Q: The target is small ribosomal subunit protein bS16 from Acholeplasma laidlawii.

Target sequence: MAVKLRLQRFGNHKRPFYRIVAADAKAPRDGKFLEIVGTYEPIKGAVAVDSEKVQAWMNNGAQPTDTVKSLFKKFNVLNK

Starting antibody Fv, numbered sequentially along each chain: VH: EVTLKESGPALVKPTQTLTLTCTFSGFTLTTYSYVVGWIRQPPGKALEWLANIYGNDYKDYNPSLKNRLTISKDTSKNQVVLTMTNMDPVDTATYYCARVHLYVPKVWGQGTMVTVSS VL: DIQMTQSPSSLSASVGDRVTITCLASEDINGSLAWYQQKPGKAPKLLIYAAFRLQSGVPSRFSGSGSGTDYTLTISSLQPEDFATYYCQQYNYEPWTFGGGTKVEIK

Predicted starting complex, target first:
């Protein structure tokens, strides 16, 4: 099973909200997920993560999507 | 350990302005990762979300109350302040501050009861 | 605004009973639902978020389920410390709204 750390959209089209989720790579983007590890609010300029959960998933082979990777870098949420 | 504590007057007269202070410890409100919110509960009634303030100073208000609410922070004192204008007896409630994480108020203060009466 | 309707508004139960509380959202909230326990004179305590995820330190007898508009909190074997009022909260659409509560009383 390949696991991705990816954005899951919710909210409405005028005020998008995102979860950052660990999910099976074959699952639909907005479908089932294994764990919520963060949130992203583009309008509010806010990113929150559970750093321990993110690091645990990545240490076990989970790959962030390019978008999530860019968010982690832009907001400097994973300092190692 | 994260803790929060509300302070302010127990009694306010109608039309007066309420000022509540949330003093917290165990985290700092200096980054986008932490949010402090205010929620109130009238006696015997449901909880009502009032406002959030983010570490980057973004502020978000319940639209039904936005004209009466102001939220601010003092990061050096680990404090968040909520001001609510034109108080009315229907605003009688216990007011809570909470640390919000991943959109959910996870750690709550003990609450402070505010009574609005003449 | 999303209306959150809890049922029942109160119930009486004995220690050891299985208790089920429901929460109905007026629109699909995509699993963005939390459950809280509140004892008299105390602040609410988070039990469950994301409809089914147990908050750290919460006993496993608490569980959540549901999707779309319909959500359920279950206490598999009621304990003396579980007599309280329970609230659901949606956080899919602003403003974040709460249910009216379910009071669980000793029979």
């Amino acid at each position: 099973m390949a696991v991705k750390l990816r954005l899951q959209r919710f909210g409405n089209h005028k005020r998008p909200f995102y979860r950052i989720v660990a999910a099976d790579a074959k699952a639909p983007r907005d479908g089932k997920f294994l764990e919520i590890v963060g949130t992203y609010e583009p309008i509010k300029g806010a990113v929150a993560v559970d750093s321990e959960k993110v690091q645990a998933w990545m240490n076990n082979g989970a790959q962030p999507t390019d978008t999530v990777k860019s968010l982690f870098k832009k907001f400097n949420v994973l300092n190692k | 350990e994260v803790t929060l504590k509300e302070s302010g007057p127990a009694l306010v007269k109608p039309t007066q302005t309420l000022t509540l202070t949330c003093t917290f410890s165990g985290f700092t409100l200096t980054t986008y990762s932490y949010v402090v919110g205010w929620i109130r509960q009238p006696p015997g009634k449901a909880l009502e979300w009032l406002a959030n303030i983010y570490g980057n100073d973004y502020k978000d208000y319940n639209p039904s109350l936005k004209n009466r609410l102001t939220i601010s922070k003092d990061t050096s004192k680990n404090q968040v302040v909520l001001t609510m204008t034109n108080m009315d007896p229907v605003d009688t409630a216990t007011y809570y501050c909470a640390r919000v994480h991943l959109y959910v108020p996870k750690v709550w203060g003990q609450g402070t009861m505010v009574t609005v009466s003449s | 605004d999303i209306q959150m309707t809890q049922s029942p508004s109160s119930l009486s139960a004995s220690v050891g009973d299985r208790v089920t509380i429901t929460c109905l959202a007026s629109e699909d909230i995509n699993g963005s639902l939390a459950w809280y326990q509140q004892k008299p004179g105390k602040a609410p305590k988070l039990l469950i978020y994301a409809a089914f995820r147990l908050q750290s330190g919460v006993p496993s007898r608490f569980s959540g389920s549901g999707s779309g508009t319909d959500y359920t909190l279950t206490i598999s074997s009621l304990q003396p410390e579980d007599f309280a009022t329970y609230y659901c909260q949606q956080y899919n659409y602003e403003p974040w709204t709460f249910g009216g509560g379910t009071k669980v009383e000793i029979k």

A: All structures and binding changes here are computational predictions, not measurements.

Q: What happens when light Asn92 goes to Arg?

A: The modelled interaction gets weaker. This CDR-L3 asparagine only grazes target Phe10 and Gly11. The arginine variant has no reliable pose, so contacts cannot explain the loss.

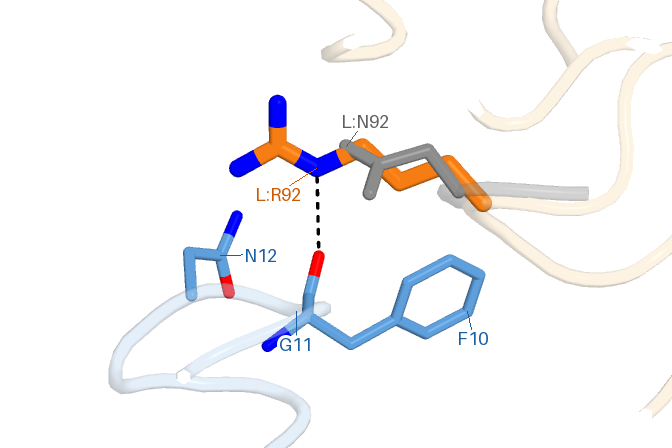
Light Asn92 to Arg near target Phe10, Gly11 and Asn12, with the old side chain gray, the new one orange and target residues blue. Each close-up shows one of several predicted models, with close polar atoms joined by dashes; the text follows the consensus of the predictions, so the two can differ.

Q: And heavy Leu102 to Thr, in CDR-H3?

A: That is expected to reduce affinity. Leucine rests against target Gly38 and Thr39. The shorter, more polar threonine may cover this strand less well, though its placement is uncertain.

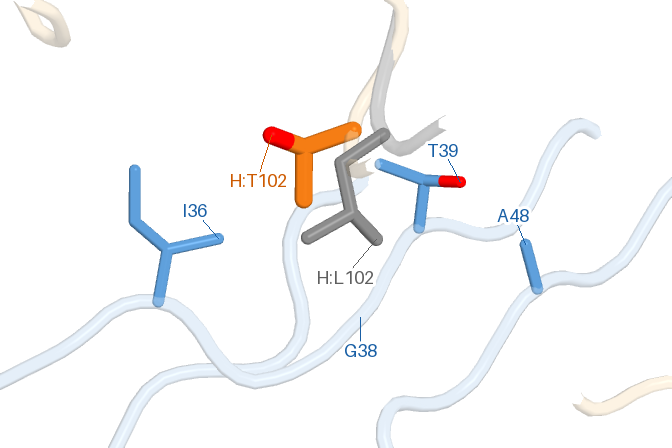
Heavy Leu102 to Thr, with target Ile36, Gly38, Thr39 and Ala48.

Q: What about heavy Ser33 to Ile, in CDR-H1?

A: It weakens the modelled interaction. Serine lies against target Ala48, where a bulky, branched side chain may not fit. Without a dependable pose for the variant, that remains an inference.

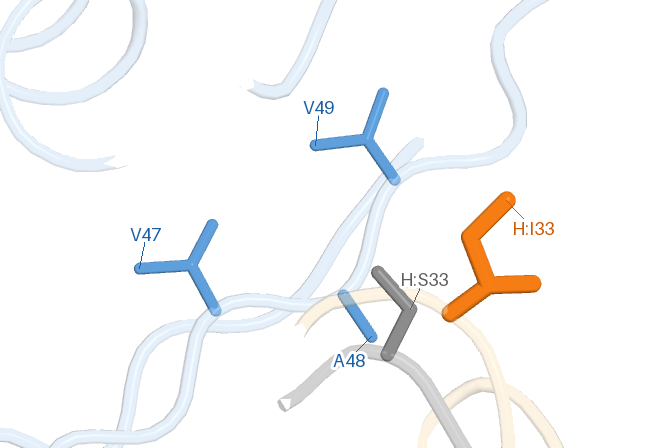
Heavy Ser33 to Ile beside target Val47, Ala48 and Val49.

Q: Next door, how does heavy Tyr32 to Phe fare?

A: Affinity is expected to fall. Tyrosine packs against target Phe75 and Val77. Phenylalanine lacks only the hydroxyl, which suggests that group matters, but the new complex is too uncertain to show how.

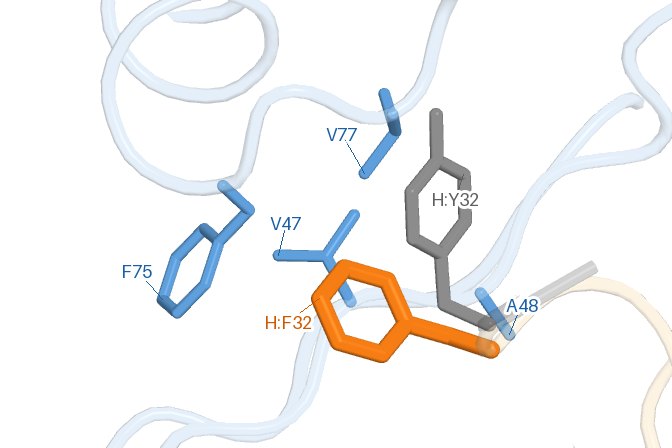
Heavy Tyr32 to Phe, with the old binder overlaid on the new pose, and target Val47, Ala48, Phe75 and Val77.

Q: And heavy Tyr32 to Ser?

A: The modelled interaction gets stronger, and this variant becomes the baseline. Serine gives up the packing on target Phe75 and Val77, sitting instead against target Ala46 and hydrogen bonding to the backbone of Gly45 and Val47. Light Phe52 also loses contact with target Phe33. A small hydroxyl side chain that reaches the backbone seems worth more here than an aromatic ring.

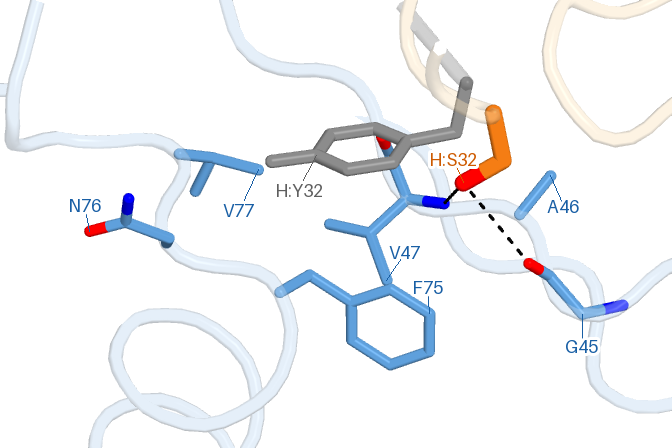
Heavy Tyr32 to Ser, with target Gly45, Ala46, Val47, Phe75 and Val77.

Q: What does light Ser32 to Asp do in CDR-L1?

A: This replacement is expected to reduce affinity. Serine's hydrogen bond to target Arg19 becomes a salt bridge, and aspartate also touches target Phe10. However, light Tyr49 loses its hydrogen bond to target Lys53, light Arg53 ends up near that like-charged lysine, and heavy Leu102 leaves target Thr39. These costs may outweigh the new charge pair.

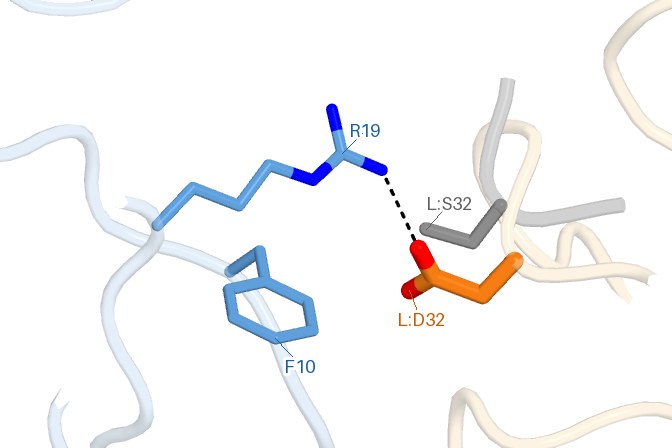
Light Ser32 to Asp beside target Phe10 and Arg19.

Q: How about heavy Asp60 to Trp, in CDR-H2?

A: The modelled interaction gets far weaker. In the baseline, aspartate forms salt bridges with target Arg15 and Lys44. Tryptophan cannot be placed with confidence, but a large neutral ring would forfeit the charge that suits this basic patch.

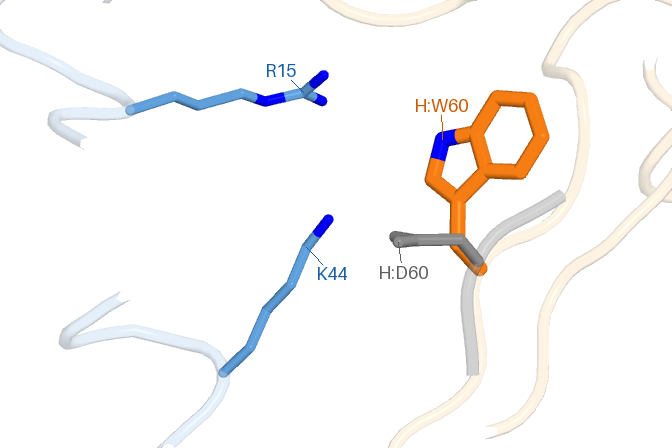
Heavy Asp60 to Trp, with target Arg15 and Lys44.

Q: What comes of light Arg53 to Thr, in CDR-L2?

A: It is expected to enhance affinity, and joins heavy Ser32 in the baseline. Arginine makes a salt bridge with target Glu35 and a hydrogen bond to the backbone of target Leu34. Threonine makes neither and merely brushes target Lys53, but light Phe52 regains its packing against target Phe33. That aromatic contact, and perhaps less positive charge near the lysine, may repay the loss.

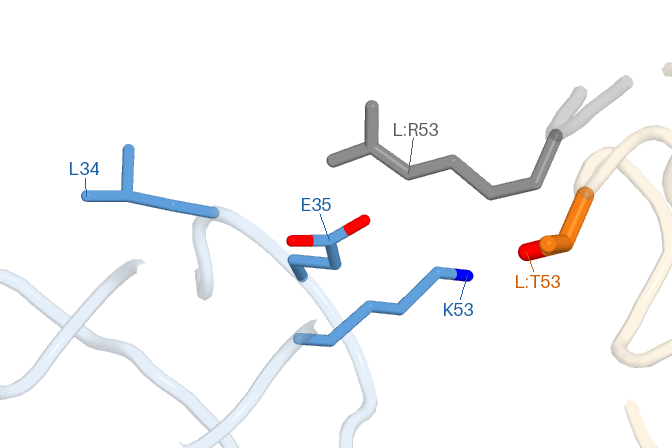
Light Arg53 to Thr near target Leu34, Glu35 and Lys53.

Q: What about light Ser32 to Glu?

A: Predicted affinity is about unchanged, so serine stays. In this baseline it only skims target Phe10, Phe17 and Arg19, whereas glutamate packs against both rings and forms a salt bridge with the arginine. Meanwhile heavy Tyr58 and heavy Asp60 lose their bonds to target Arg15, possibly cancelling the gain. Neither acidic replacement here brings a net benefit.

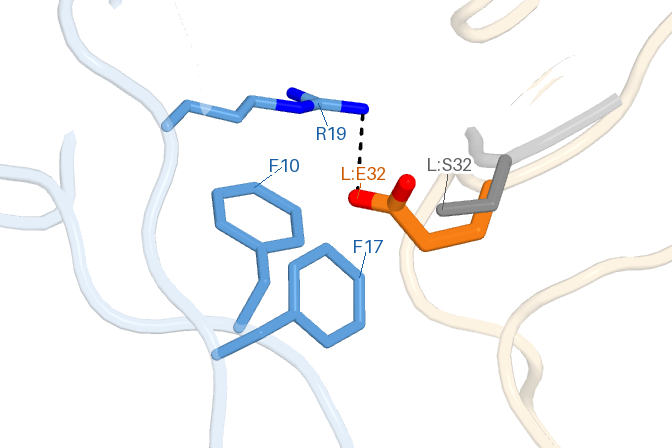
Light Ser32 to Glu, with target Phe10, Phe17 and Arg19.

Q: How does the trial of heavy Leu102 to Ser turn out?

A: The modelled interaction weakens. Leucine now covers target Gly38, Thr39, Ala48 and Val49, while serine scarcely reaches Thr39. Together with the threonine result, this suggests that these strands need a sizeable nonpolar side chain.

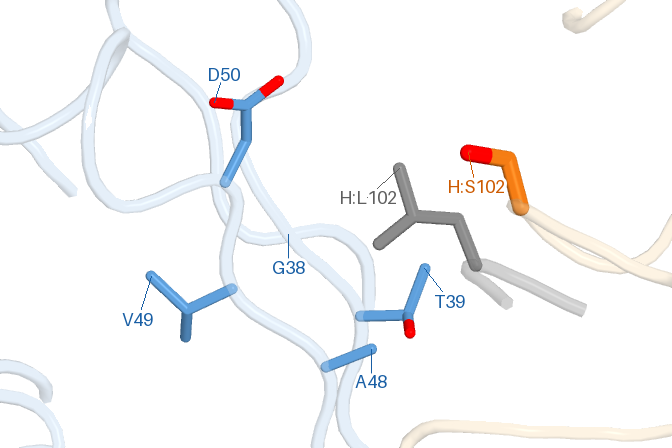
Heavy Leu102 to Ser, with target Gly38, Thr39, Ala48 and Val49.

Q: And light Glu94 to Gln, in CDR-L3?

A: Reduced affinity is expected. Glutamate forms salt bridges with target Arg15 and Lys44, while glutamine keeps just a hydrogen bond to the arginine. Heavy Tyr58 and heavy Asp60 also let go of target Arg15. Since the side chain's shape hardly changes, its charge is probably what counts.

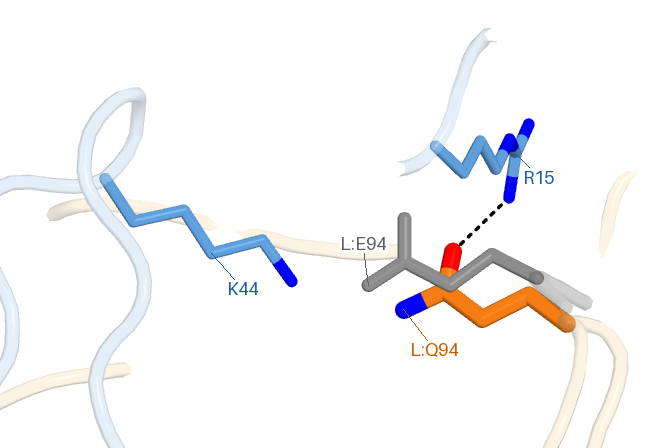
Light Glu94 to Gln beside target Arg15 and Lys44.

Q: What follows from heavy Tyr58 to Gln, in CDR-H2?

A: A much weaker modelled interaction. Tyrosine hydrogen bonds to target Arg15 and lies against target Lys44. Glutamine probably cannot match the ring's reach and flat surface, although no trustworthy pose confirms this.

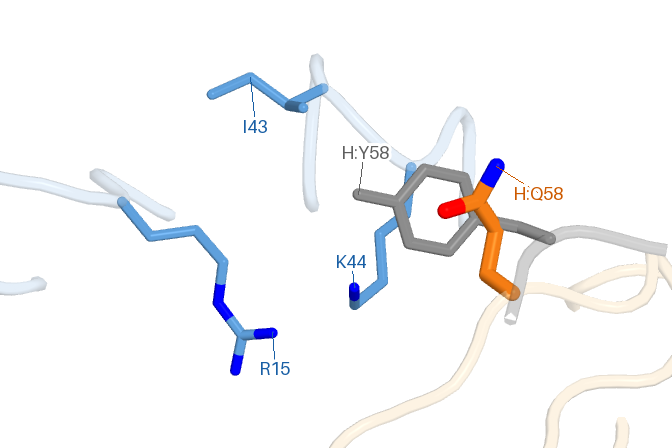
Heavy Tyr58 to Gln, with target Arg15, Ile43 and Lys44.

Q: In the same loop, what about heavy Asn56 to Gln?

A: That is expected to reduce affinity sharply. Asparagine hydrogen bonds to the backbone of target Lys44 and Gly45. Such bonds need precise geometry, so an extra methylene could misplace the amide. The variant's own contacts are uncertain.

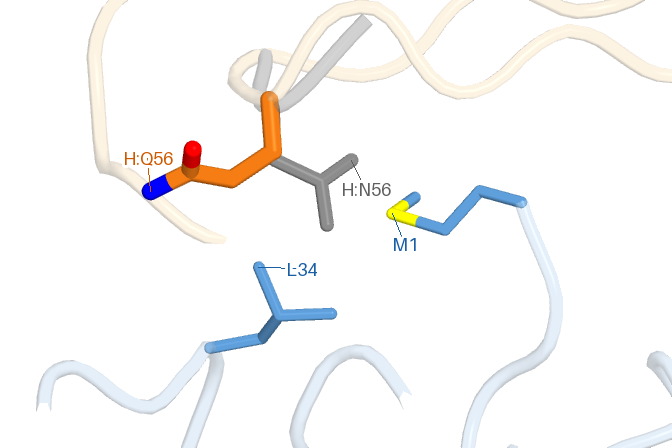
Heavy Asn56 to Gln, with the old binder overlaid on the new pose, and target Met1 and Leu34.

Q: And light Asn92 to Gln?

A: The modelled interaction holds about steady, and the baseline keeps asparagine. A hydrogen bond to the backbone of target Gly11 gives way to packing against target Phe10. Heavy Leu102 and light Tyr49 gain contacts with target Asp50, while heavy Asp60 and light Glu94 lose their salt bridges to target Arg15. The trade appears roughly even.

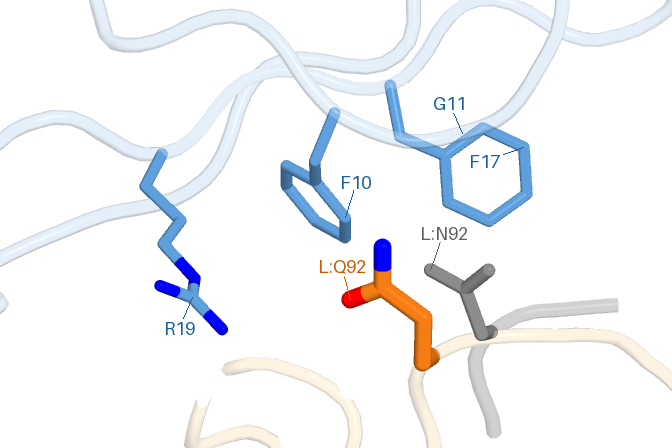
Light Asn92 to Gln near target Phe10, Gly11, Phe17 and Arg19.

Q: What does heavy Tyr103 to Arg do in CDR-H3?

A: It is expected to enhance affinity greatly, and enters the baseline. Tyrosine contacts target Phe17, Thr39 and Glu41 and hydrogen bonds to the backbone of target Tyr40. Arginine still packs against target Phe17 and Glu41, and adds a salt bridge to that glutamate. This pairing probably outweighs both the nearby positive charge of target Lys44 and the loss of heavy Tyr58's hydrogen bond to target Arg15.

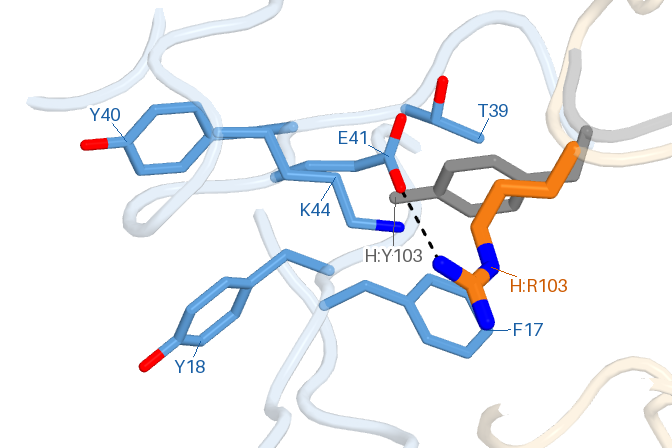
Heavy Tyr103 to Arg, with target Phe17, Thr39, Tyr40, Glu41 and Lys44.

Q: Which design ranks best overall?

A: The one combining heavy Tyr32 to Ser, light Arg53 to Thr and heavy Tyr103 to Arg. Its modelled interaction is far stronger than the starting design's, and its interface is predicted with confidence.

Its sequence: VH: EVTLKESGPALVKPTQTLTLTCTFSGFTLTTSSYVVGWIRQPPGKALEWLANIYGNDYKDYNPSLKNRLTISKDTSKNQVVLTMTNMDPVDTATYYCARVHLRVPKVWGQGTMVTVSS VL: DIQMTQSPSSLSASVGDRVTITCLASEDINGSLAWYQQKPGKAPKLLIYAAFTLQSGVPSRFSGSGSGTDYTLTISSLQPEDFATYYCQQYNYEPWTFGGGTKVEIK

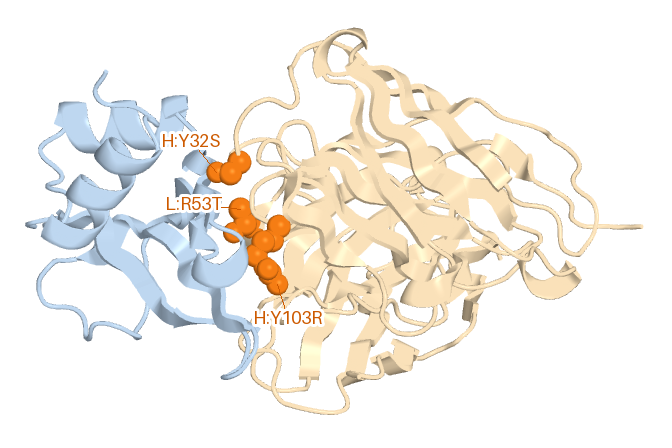
The whole final complex, with the target pale blue, the binder pale orange and side chains that differ from the start as orange spheres.

Q: So what does this target want from a binder?

A: The predictions favor matched charges: arginine at heavy 103 for target Glu41, and acidic side chains at heavy 60 and light 94 for target Arg15 and Lys44. They favor short polar residues along the target backbone from Lys44 to Val47, namely heavy Ser32, Ser33 and Asn56. Packing comes from heavy Leu102 on the target's strands, heavy Tyr54 and Tyr58 against target Lys44, and light Phe52 against target Phe33, with threonine preferred over arginine at light 53.

They disfavor an aromatic ring at heavy 32, larger side chains at heavy 33 or 56, small polar ones at heavy 102, and arginine at light 92. Losing the ring at heavy 58 or either of those acidic charges also looks costly. An added salt bridge is not enough in itself: pairing light 32 with target Arg19 brings no predicted gain when contacts elsewhere give way.